# An antibody Fv against the septation protein SpoVG

The target is the septation protein SpoVG from an unclassified member of the Elusimicrobiota, and the sequence used may be just one domain of it. The site is a lysine-rich set of strands and loops, with acidic residues and a small hydrophobic patch mixed in. Every structure and binding outcome here comes from computation rather than experiment.

Target sequence: MEITEVRITPRPEEKLKAYVDITLDSCFVVHNIRIVKLEKGLRVFMPARKKEDGTYKEIAHPITSDFRKRLEEKILAAYETKSKEIA

Starting Fv: VH: EVQLLESGGGLVQPGGSLRLSCAASGFSVSDYTMGWVRQAPGKGLEWVSSIDVITDNTYYADSVKGRFTISRDNSKNTLYLQMNSLRAEDTAVYYCAKIEGLHGSSALDYWGQGTLVTVSS VL: DIQMTQSPSSLSASVGDRVTITCRASQYIDIYLNWYQQKPGKAPKLLIYSASNLQSGVPSRFSGSGSGTDFTLTISSLQPEDFATYYCQQDYDGPLTFGQGTKVEIK

This is the structural model for those sequences.
Amino acid sequence: MEITEVRITPRPEEKLKAYVDITLDSCFVVHNIRIVKLEKGLRVFMPARKKEDGTYKEIAHPITSDFRKRLEEKILAAYETKSKEIA
Amino acid sequence: EVQLLESGGGLVQPGGSLRLSCAASGFSVSDYTMGWVRQAPGKGLEWVSSIDVITDNTYYADSVKGRFTISRDNSKNTLYLQMNSLRAEDTAVYYCAKIEGLHGSSALDYWGQGTLVTVSS
Amino acid sequence: DIQMTQSPSSLSASVGDRVTITCRASQYIDIYLNWYQQKPGKAPKLLIYSASNLQSGVPSRFSGSGSGTDFTLTISSLQPEDFATYYCQQDYDGPLTFGQGTKVEIK
């Protein structure tokens, strides 16, 4: 499964830094991925439904650790590039 | 290395107030969804409240809504539960917990030792 | 809310026994079930997350299985330190809820 496009929409907020869209194999899109700045660094959150207790249930996500790692690295690299364009 | 330590429990009359504290070490309380879970004597576990990692929005069980307020102080690395209008049925050991923090995962991977709240005339 | 029902409520067993505890959800929860161990006077400790994944530092004699509505915690050879109360908990849909507990006692 190939990540064929990563689109970054920056947000001027303290924690929420961007929304992300990805395209898989040029034929399937995933919306509402988020990049969040935490004290330990930037973290990628998959699209999720928020439950009544404030916890999240992911509605689209990697099911293998290798793909999750590769996806998050590609997203964060794209974010770094986008951040340099805006600065 | 991860540690959570609750304090502030005690004996209080119905209608009274208490504030619980949960001091964290080994991680930042601002990096995770944090929550409170209680256990009445001889009973099971009940989720009470959570504070969301992304938005800092707060959430409450129906049984405590309007009476309890969860908050955190990132400079002190501490979670709080303000409990007002206490009732006998609020008598329990109160645990703070770290919620794993990945989307779709809500396992409570670290718990404090608990602090006892007794609401009695 | 999703109700979690454990069976049995209590059991007596000897060191070395194989112990099985079941947990049933009132509706479909996929694999979103966690298991905790609680010893008297202590906080719960996470054992298993997402039905079958062993938490770091938990002995391999603990295992979990199941999906959908029916789940099982197994202790393959009970040790003296395993006498405790065990709770299941769902994180499929809000609010997160716990089973009533299963107490494992020395026979």

Numbering runs sequentially along each chain, without a standard antibody scheme. Binder residues are labelled heavy or light, and all others belong to the target.

At the start, the heavy CDR2 and light CDR3 flank the target's Arg49 to Lys57 segment, which turns at Glu52 and Asp53. The heavy CDR2 also reaches Val36 and Phe45, while the heavy CDR1 meets the loop from Leu38 to Lys40.

## Around the target's Asp53 turn

In the first trial, leucine in place of light Gly94 yields a far looser predicted binder than the starting design. The glycine only grazes Lys51, Glu52 and Asp53, and with leucine the Fv cannot be placed reliably. I suspect there is no room for a side chain so near the turn.

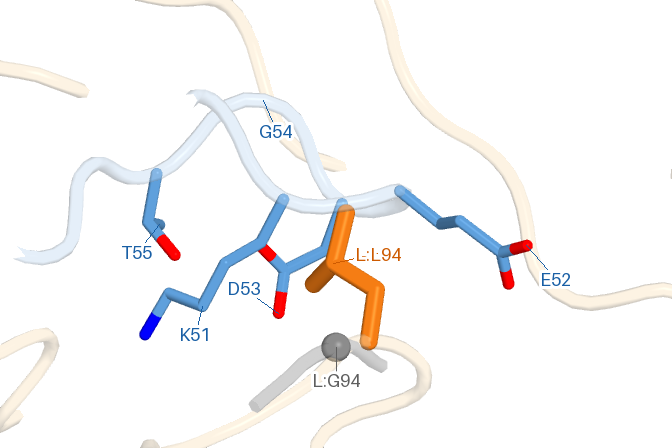
Leucine in place of light Gly94, overlaid on the earlier pose by target Lys51 to Thr55, with the old residue gray, the new one orange and the target blue. Throughout, dashed lines are the polar contacts of just the one model drawn; only those that persist from model to model count as bonds in the text.

The binder bearing aspartate in place of light Leu96 is expected to stick worse than the running best. The leucine lies against Asp53 and hydrogen-bonds to it through its own backbone, whereas the variant has no dependable pose. Setting one carboxylate beside another is the likely problem.

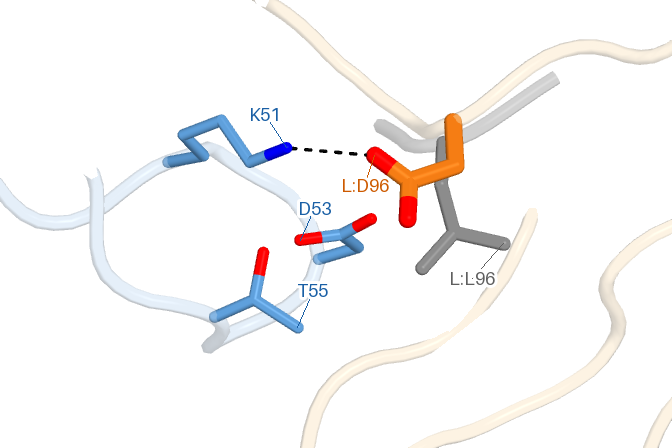
Aspartate in place of light Leu96, near target Lys51, Asp53 and Thr55.

The model says phenylalanine in place of heavy Tyr59 leaves the interface about as strong as before. The hydrogen bond to Lys50 goes, as does one from heavy Ser106 to Lys51, but the ring still covers Lys50, Asp53 and Gly54 and adds Glu52. The ring seems to matter more than the hydroxyl. With nothing gained, tyrosine stays.

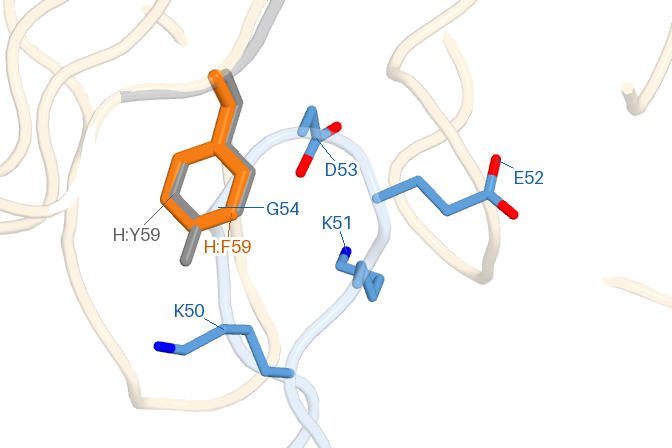
Phenylalanine in place of heavy Tyr59, with target Lys50 to Gly54.

Arginine in place of light Gly94 appears, in the prediction, strongly unfavorable to binding. Although Glu52 and Asp53 might have welcomed a positive charge, the pose again becomes uncertain. With both a greasy and a charged side chain faring badly, this position probably needs glycine's smallness or backbone freedom.

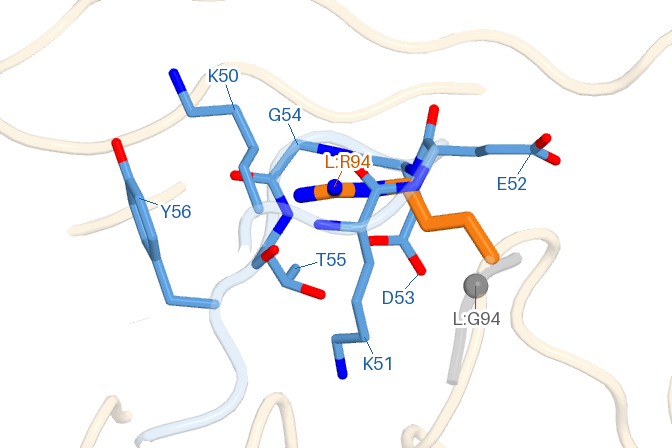
Arginine in place of light Gly94, overlaid on the earlier pose by target Lys50 to Tyr56.

## The flanking strands and hydrophobic patch

All told, the variant with arginine in place of heavy His103 is computed to bind much as the running best does. The histidine just brushes Glu58 and the arginine finds no lasting partner, so little is at stake. Histidine remains.

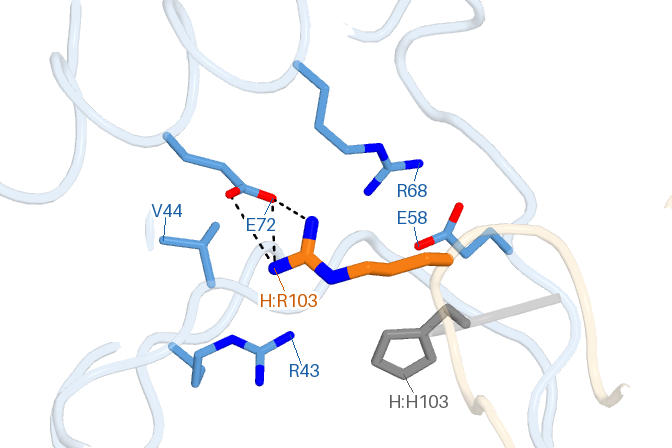
Arginine in place of heavy His103, with the old binder overlaid on the new pose near target Arg43, Glu58 and Arg68.

For tryptophan in place of heavy Ile54, the model reports impaired binding. The isoleucine nestles against Val36, Phe45 and Tyr56, and the variant has no trustworthy placement. Hydrophobic chemistry suits this patch, but an indole is presumably too large.

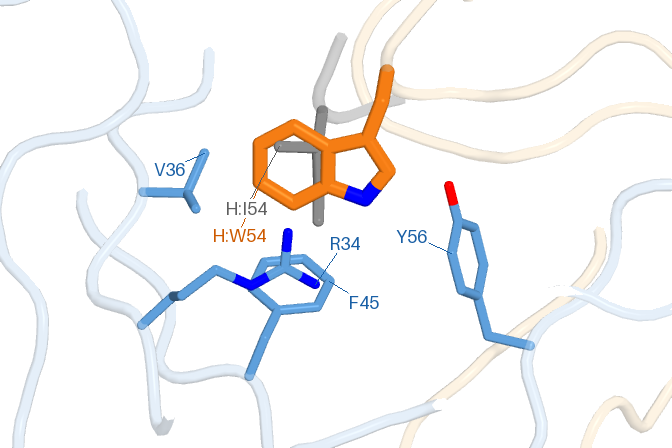
Tryptophan in place of heavy Ile54, by target Val36, Phe45 and Tyr56.

Arginine in place of light Asp93 yields a looser binder in the calculation. The aspartate forms a salt bridge with Arg49, and reversing its charge would turn that attraction into repulsion. This plausibly explains why no convincing pose emerges.

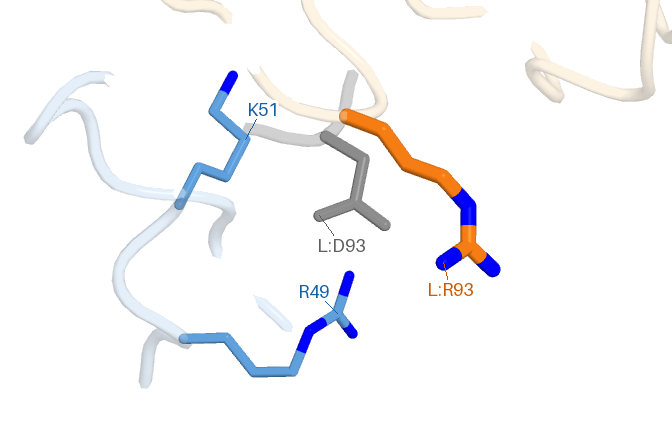
Arginine in place of light Asp93, near target Arg49 and Lys51.

The binder bearing threonine in place of heavy Gly101 is predicted to stick better than the running best. The glycine makes no steady contact, while threonine rests against Glu58. Elsewhere, heavy Val53 picks up Leu38, heavy Ser106 gains a hydrogen bond to the Tyr56 backbone and loses one to Lys51, and light Leu96 stops packing against Asp53. The benefit may come from both the new contact and this resettling. This variant becomes the running best.

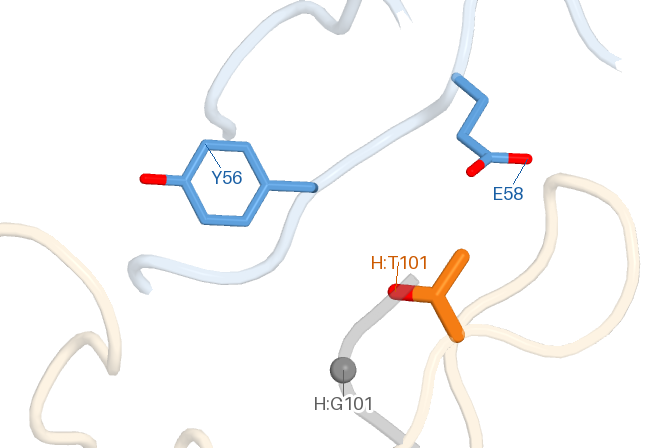
Threonine in place of heavy Gly101, with the old binder overlaid on the new pose by target Tyr56 and Glu58.

The next trial combines alanine in place of heavy Asn57, alanine in place of heavy Ile99 and glutamine in place of light Tyr32, and the model says the interface weakens greatly. The original residues respectively skim Lys50, pack against Thr55 and lie along Lys57. Losing that surface may be what leaves the pose unresolved, but no single replacement can be blamed.

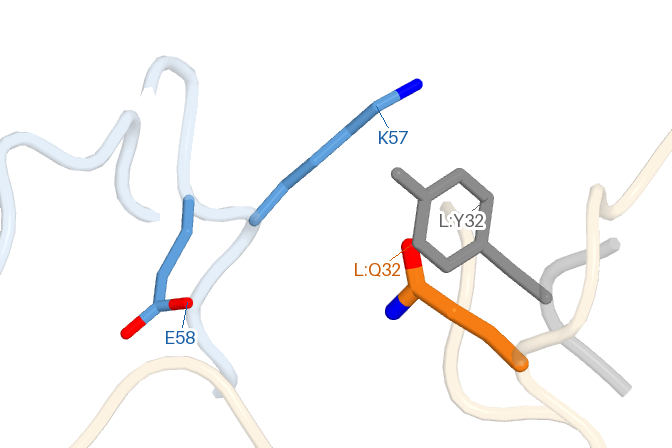
Glutamine in place of light Tyr32, near target Lys57 and Glu58.

## The light and heavy CDR3 loops

Methionine in place of light Leu96 seems, by computation, favorable to binding, and it is carried forward. The backbone hydrogen bond to Asp53 persists and heavy Thr55 loses its bond to Lys50, so the contacts do not explain the gain. Taken with the aspartate result, it suggests a preference for an uncharged, nonpolar side chain.

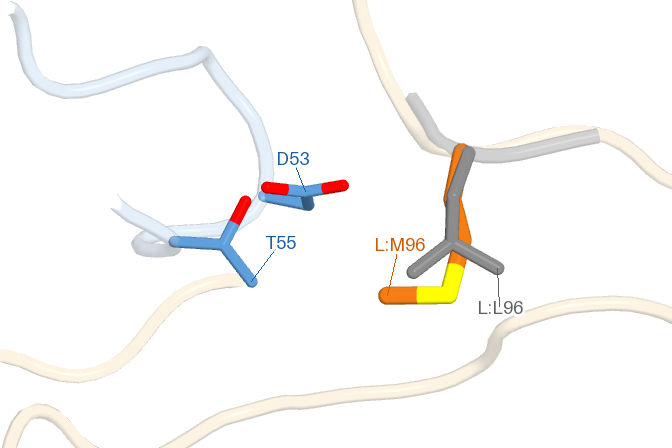
Methionine in place of light Leu96, beside target Asp53 and Thr55.

Overall, the variant with asparagine in place of heavy Ser106 is expected to bind about the same. It keeps the hydrogen bond to the Tyr56 backbone and adds packing against Thr55. Heavy His103 reaches Ile63, and Lys57 gains hydrogen bonds from the backbones of heavy Gly104 and light Asp91 while losing its packing with light Tyr92. Extra contacts need not add up to a gain, and serine stays.

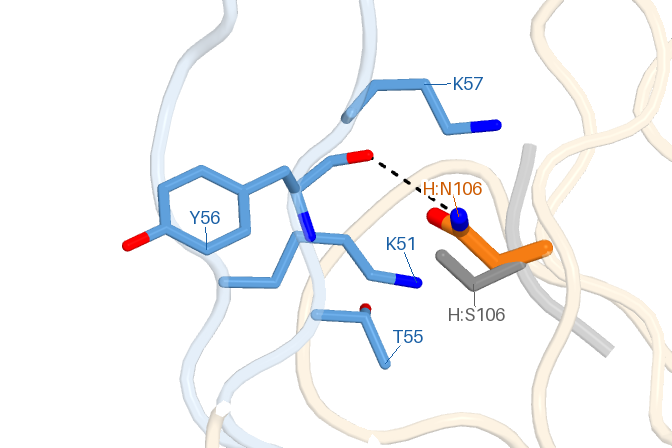
Asparagine in place of heavy Ser106, with target Lys51, Thr55, Tyr56 and Lys57.

Arginine in place of heavy His103, tried on the current running best, returns essentially unaltered predicted binding. Histidine now skirts Glu58, Arg68 and the stretch from His61 to Ser65, whereas arginine glances off His61 and Ile63. Heavy Gly104 loses a backbone hydrogen bond to Glu58. The position still looks peripheral, and the replacement is not adopted.

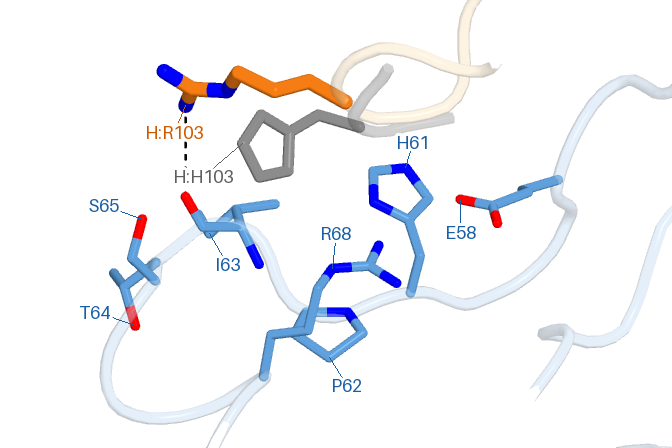
Arginine in place of heavy His103, near target Glu58, His61 to Ser65 and Arg68.

## The heavy CDR2 and CDR1 loops

Glutamate in place of heavy Asp52, arginine in place of heavy His103 and asparagine in place of heavy Ser106 together yield a modelled binder equivalent to the running best. The glutamate keeps the aspartate's hydrogen bond and packing with Tyr56 but lacks its salt bridge to Lys50. The asparagine again adds Thr55, and the arginine only brushes Arg68. Heavy Ser30 gains a backbone hydrogen bond to Lys15, while other contacts with Arg49, Tyr56 and Glu58 lapse. Gains and losses may cancel, and the set is not kept.

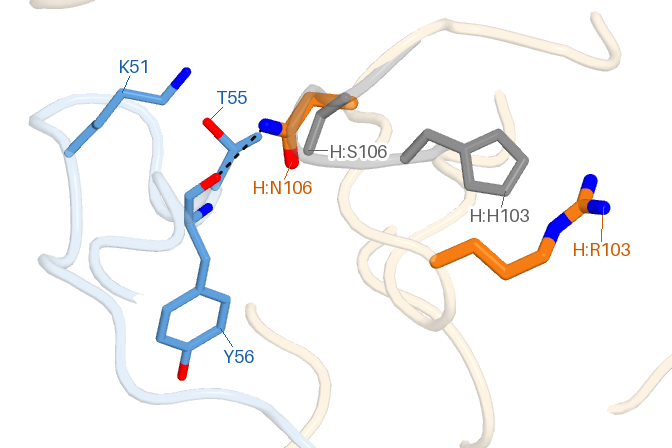
Arginine in place of heavy His103 and asparagine in place of heavy Ser106, with the old binder overlaid on the new pose by target Lys51, Thr55 and Tyr56.

The binder bearing lysine in place of heavy Val53 is computed to stick far worse than the running best. Phe45 packing and the backbone hydrogen bond to Lys15 survive, but the Leu38 contact goes and heavy Ile54 leaves Tyr56. Those changes look modest for such a drop, so I suspect the cost of placing a positive charge on a hydrophobic patch near Lys15.

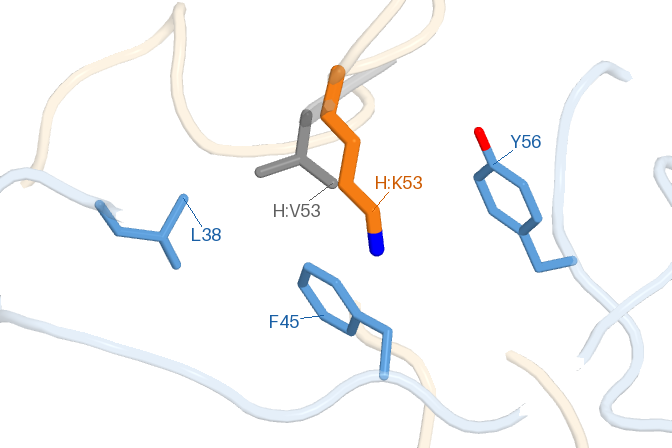
Lysine in place of heavy Val53, by target Leu38, Phe45 and Tyr56.

With glutamate in place of heavy Asp52, aspartate in place of heavy Asn57 and arginine in place of heavy His103, the model says the interface strengthens, and all three are carried forward. Heavy Glu52 now both packs and pairs with Lys50 while holding Tyr56. Heavy Asp57 forms a salt bridge with Lys50, which asparagine only grazed, and heavy Thr55 regains its hydrogen bond there. Heavy Arg103 stays marginal, and heavy Ile54 loses Tyr56. An acidic cradle for Lys50 is the appealing explanation, although the aspartate is never tested alone.

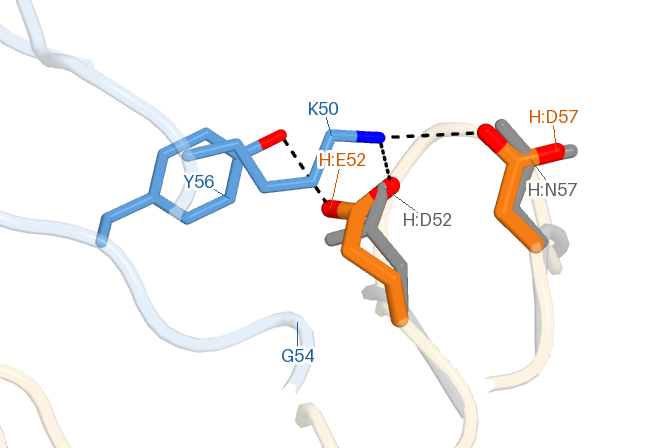
Glutamate in place of heavy Asp52 and aspartate in place of heavy Asn57, with target Lys50, Gly54 and Tyr56.

Valine in place of heavy Asp31 is predicted to be strongly unfavorable to binding. The aspartate lies along Leu38 to Lys40 and hydrogen-bonds to the backbone of Glu39 and Lys40. Valine still touches Leu38 and Lys40, and its backbone bonds to Arg43, but its side chain cannot accept hydrogen bonds. Neighboring contacts reshuffle, and heavy Tyr32 loses its bond to Lys40. The aspartate probably anchors this loop.

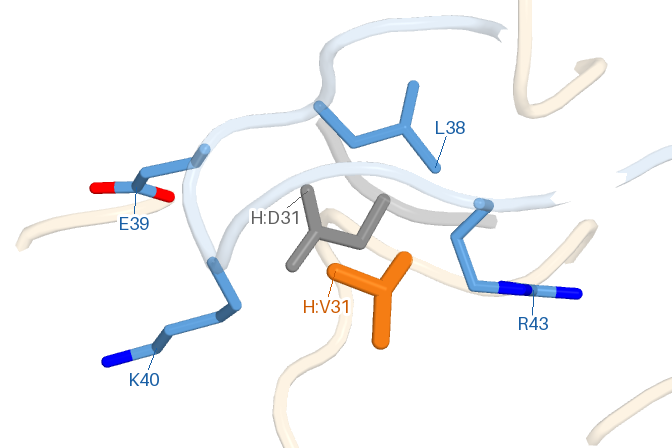
Valine in place of heavy Asp31, by target Leu38, Glu39, Lys40 and Arg43.

## The whole interface

The best design carries heavy Glu52, Asp57, Thr101 and Arg103, along with light Met96. Its predicted binding is far better than that of the starting Fv, and its interface is modelled with confidence.

Final Fv: VH: EVQLLESGGGLVQPGGSLRLSCAASGFSVSDYTMGWVRQAPGKGLEWVSSIEVITDDTYYADSVKGRFTISRDNSKNTLYLQMNSLRAEDTAVYYCAKIETLRGSSALDYWGQGTLVTVSS VL: DIQMTQSPSSLSASVGDRVTITCRASQYIDIYLNWYQQKPGKAPKLLIYSASNLQSGVPSRFSGSGSGTDFTLTISSLQPEDFATYYCQQDYDGPMTFGQGTKVEIK

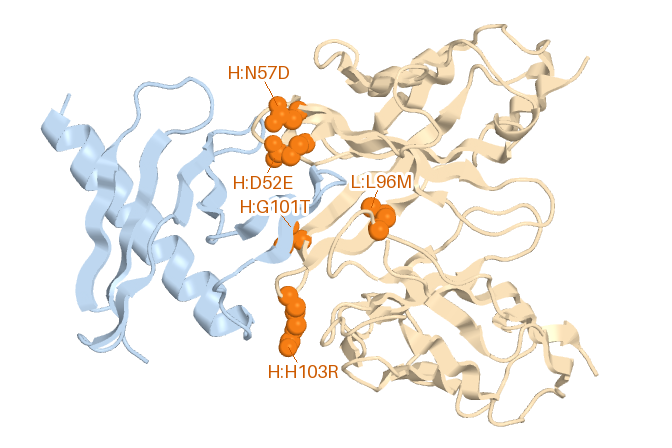
The final complex, with the target pale blue, the binder pale orange and side chains that differ from the start as orange spheres.

The predictions favor acidic side chains at heavy 52 and 57 around the target's Lys50, at light 93 opposite Arg49, and at heavy 31 against the Glu39 and Lys40 backbone. They favor compact aliphatic residues at heavy 53 and 54 on the Val36 and Phe45 patch, and threonine at heavy 101 against Glu58. Around the Asp53 turn, they prefer an aromatic ring at heavy 59, glycine at light 94 and methionine at light 96. Heavy Ile99 and light Tyr32 are worth keeping, though the evidence comes only from a combined replacement, while heavy 103 and 106 tolerate the alternatives tried.

The changes to avoid, on these predictions, are bulk at light 94 or heavy 54, positive charge at light 93 or heavy 53, an acid at light 96 beside Asp53, and a nonpolar side chain at heavy 31.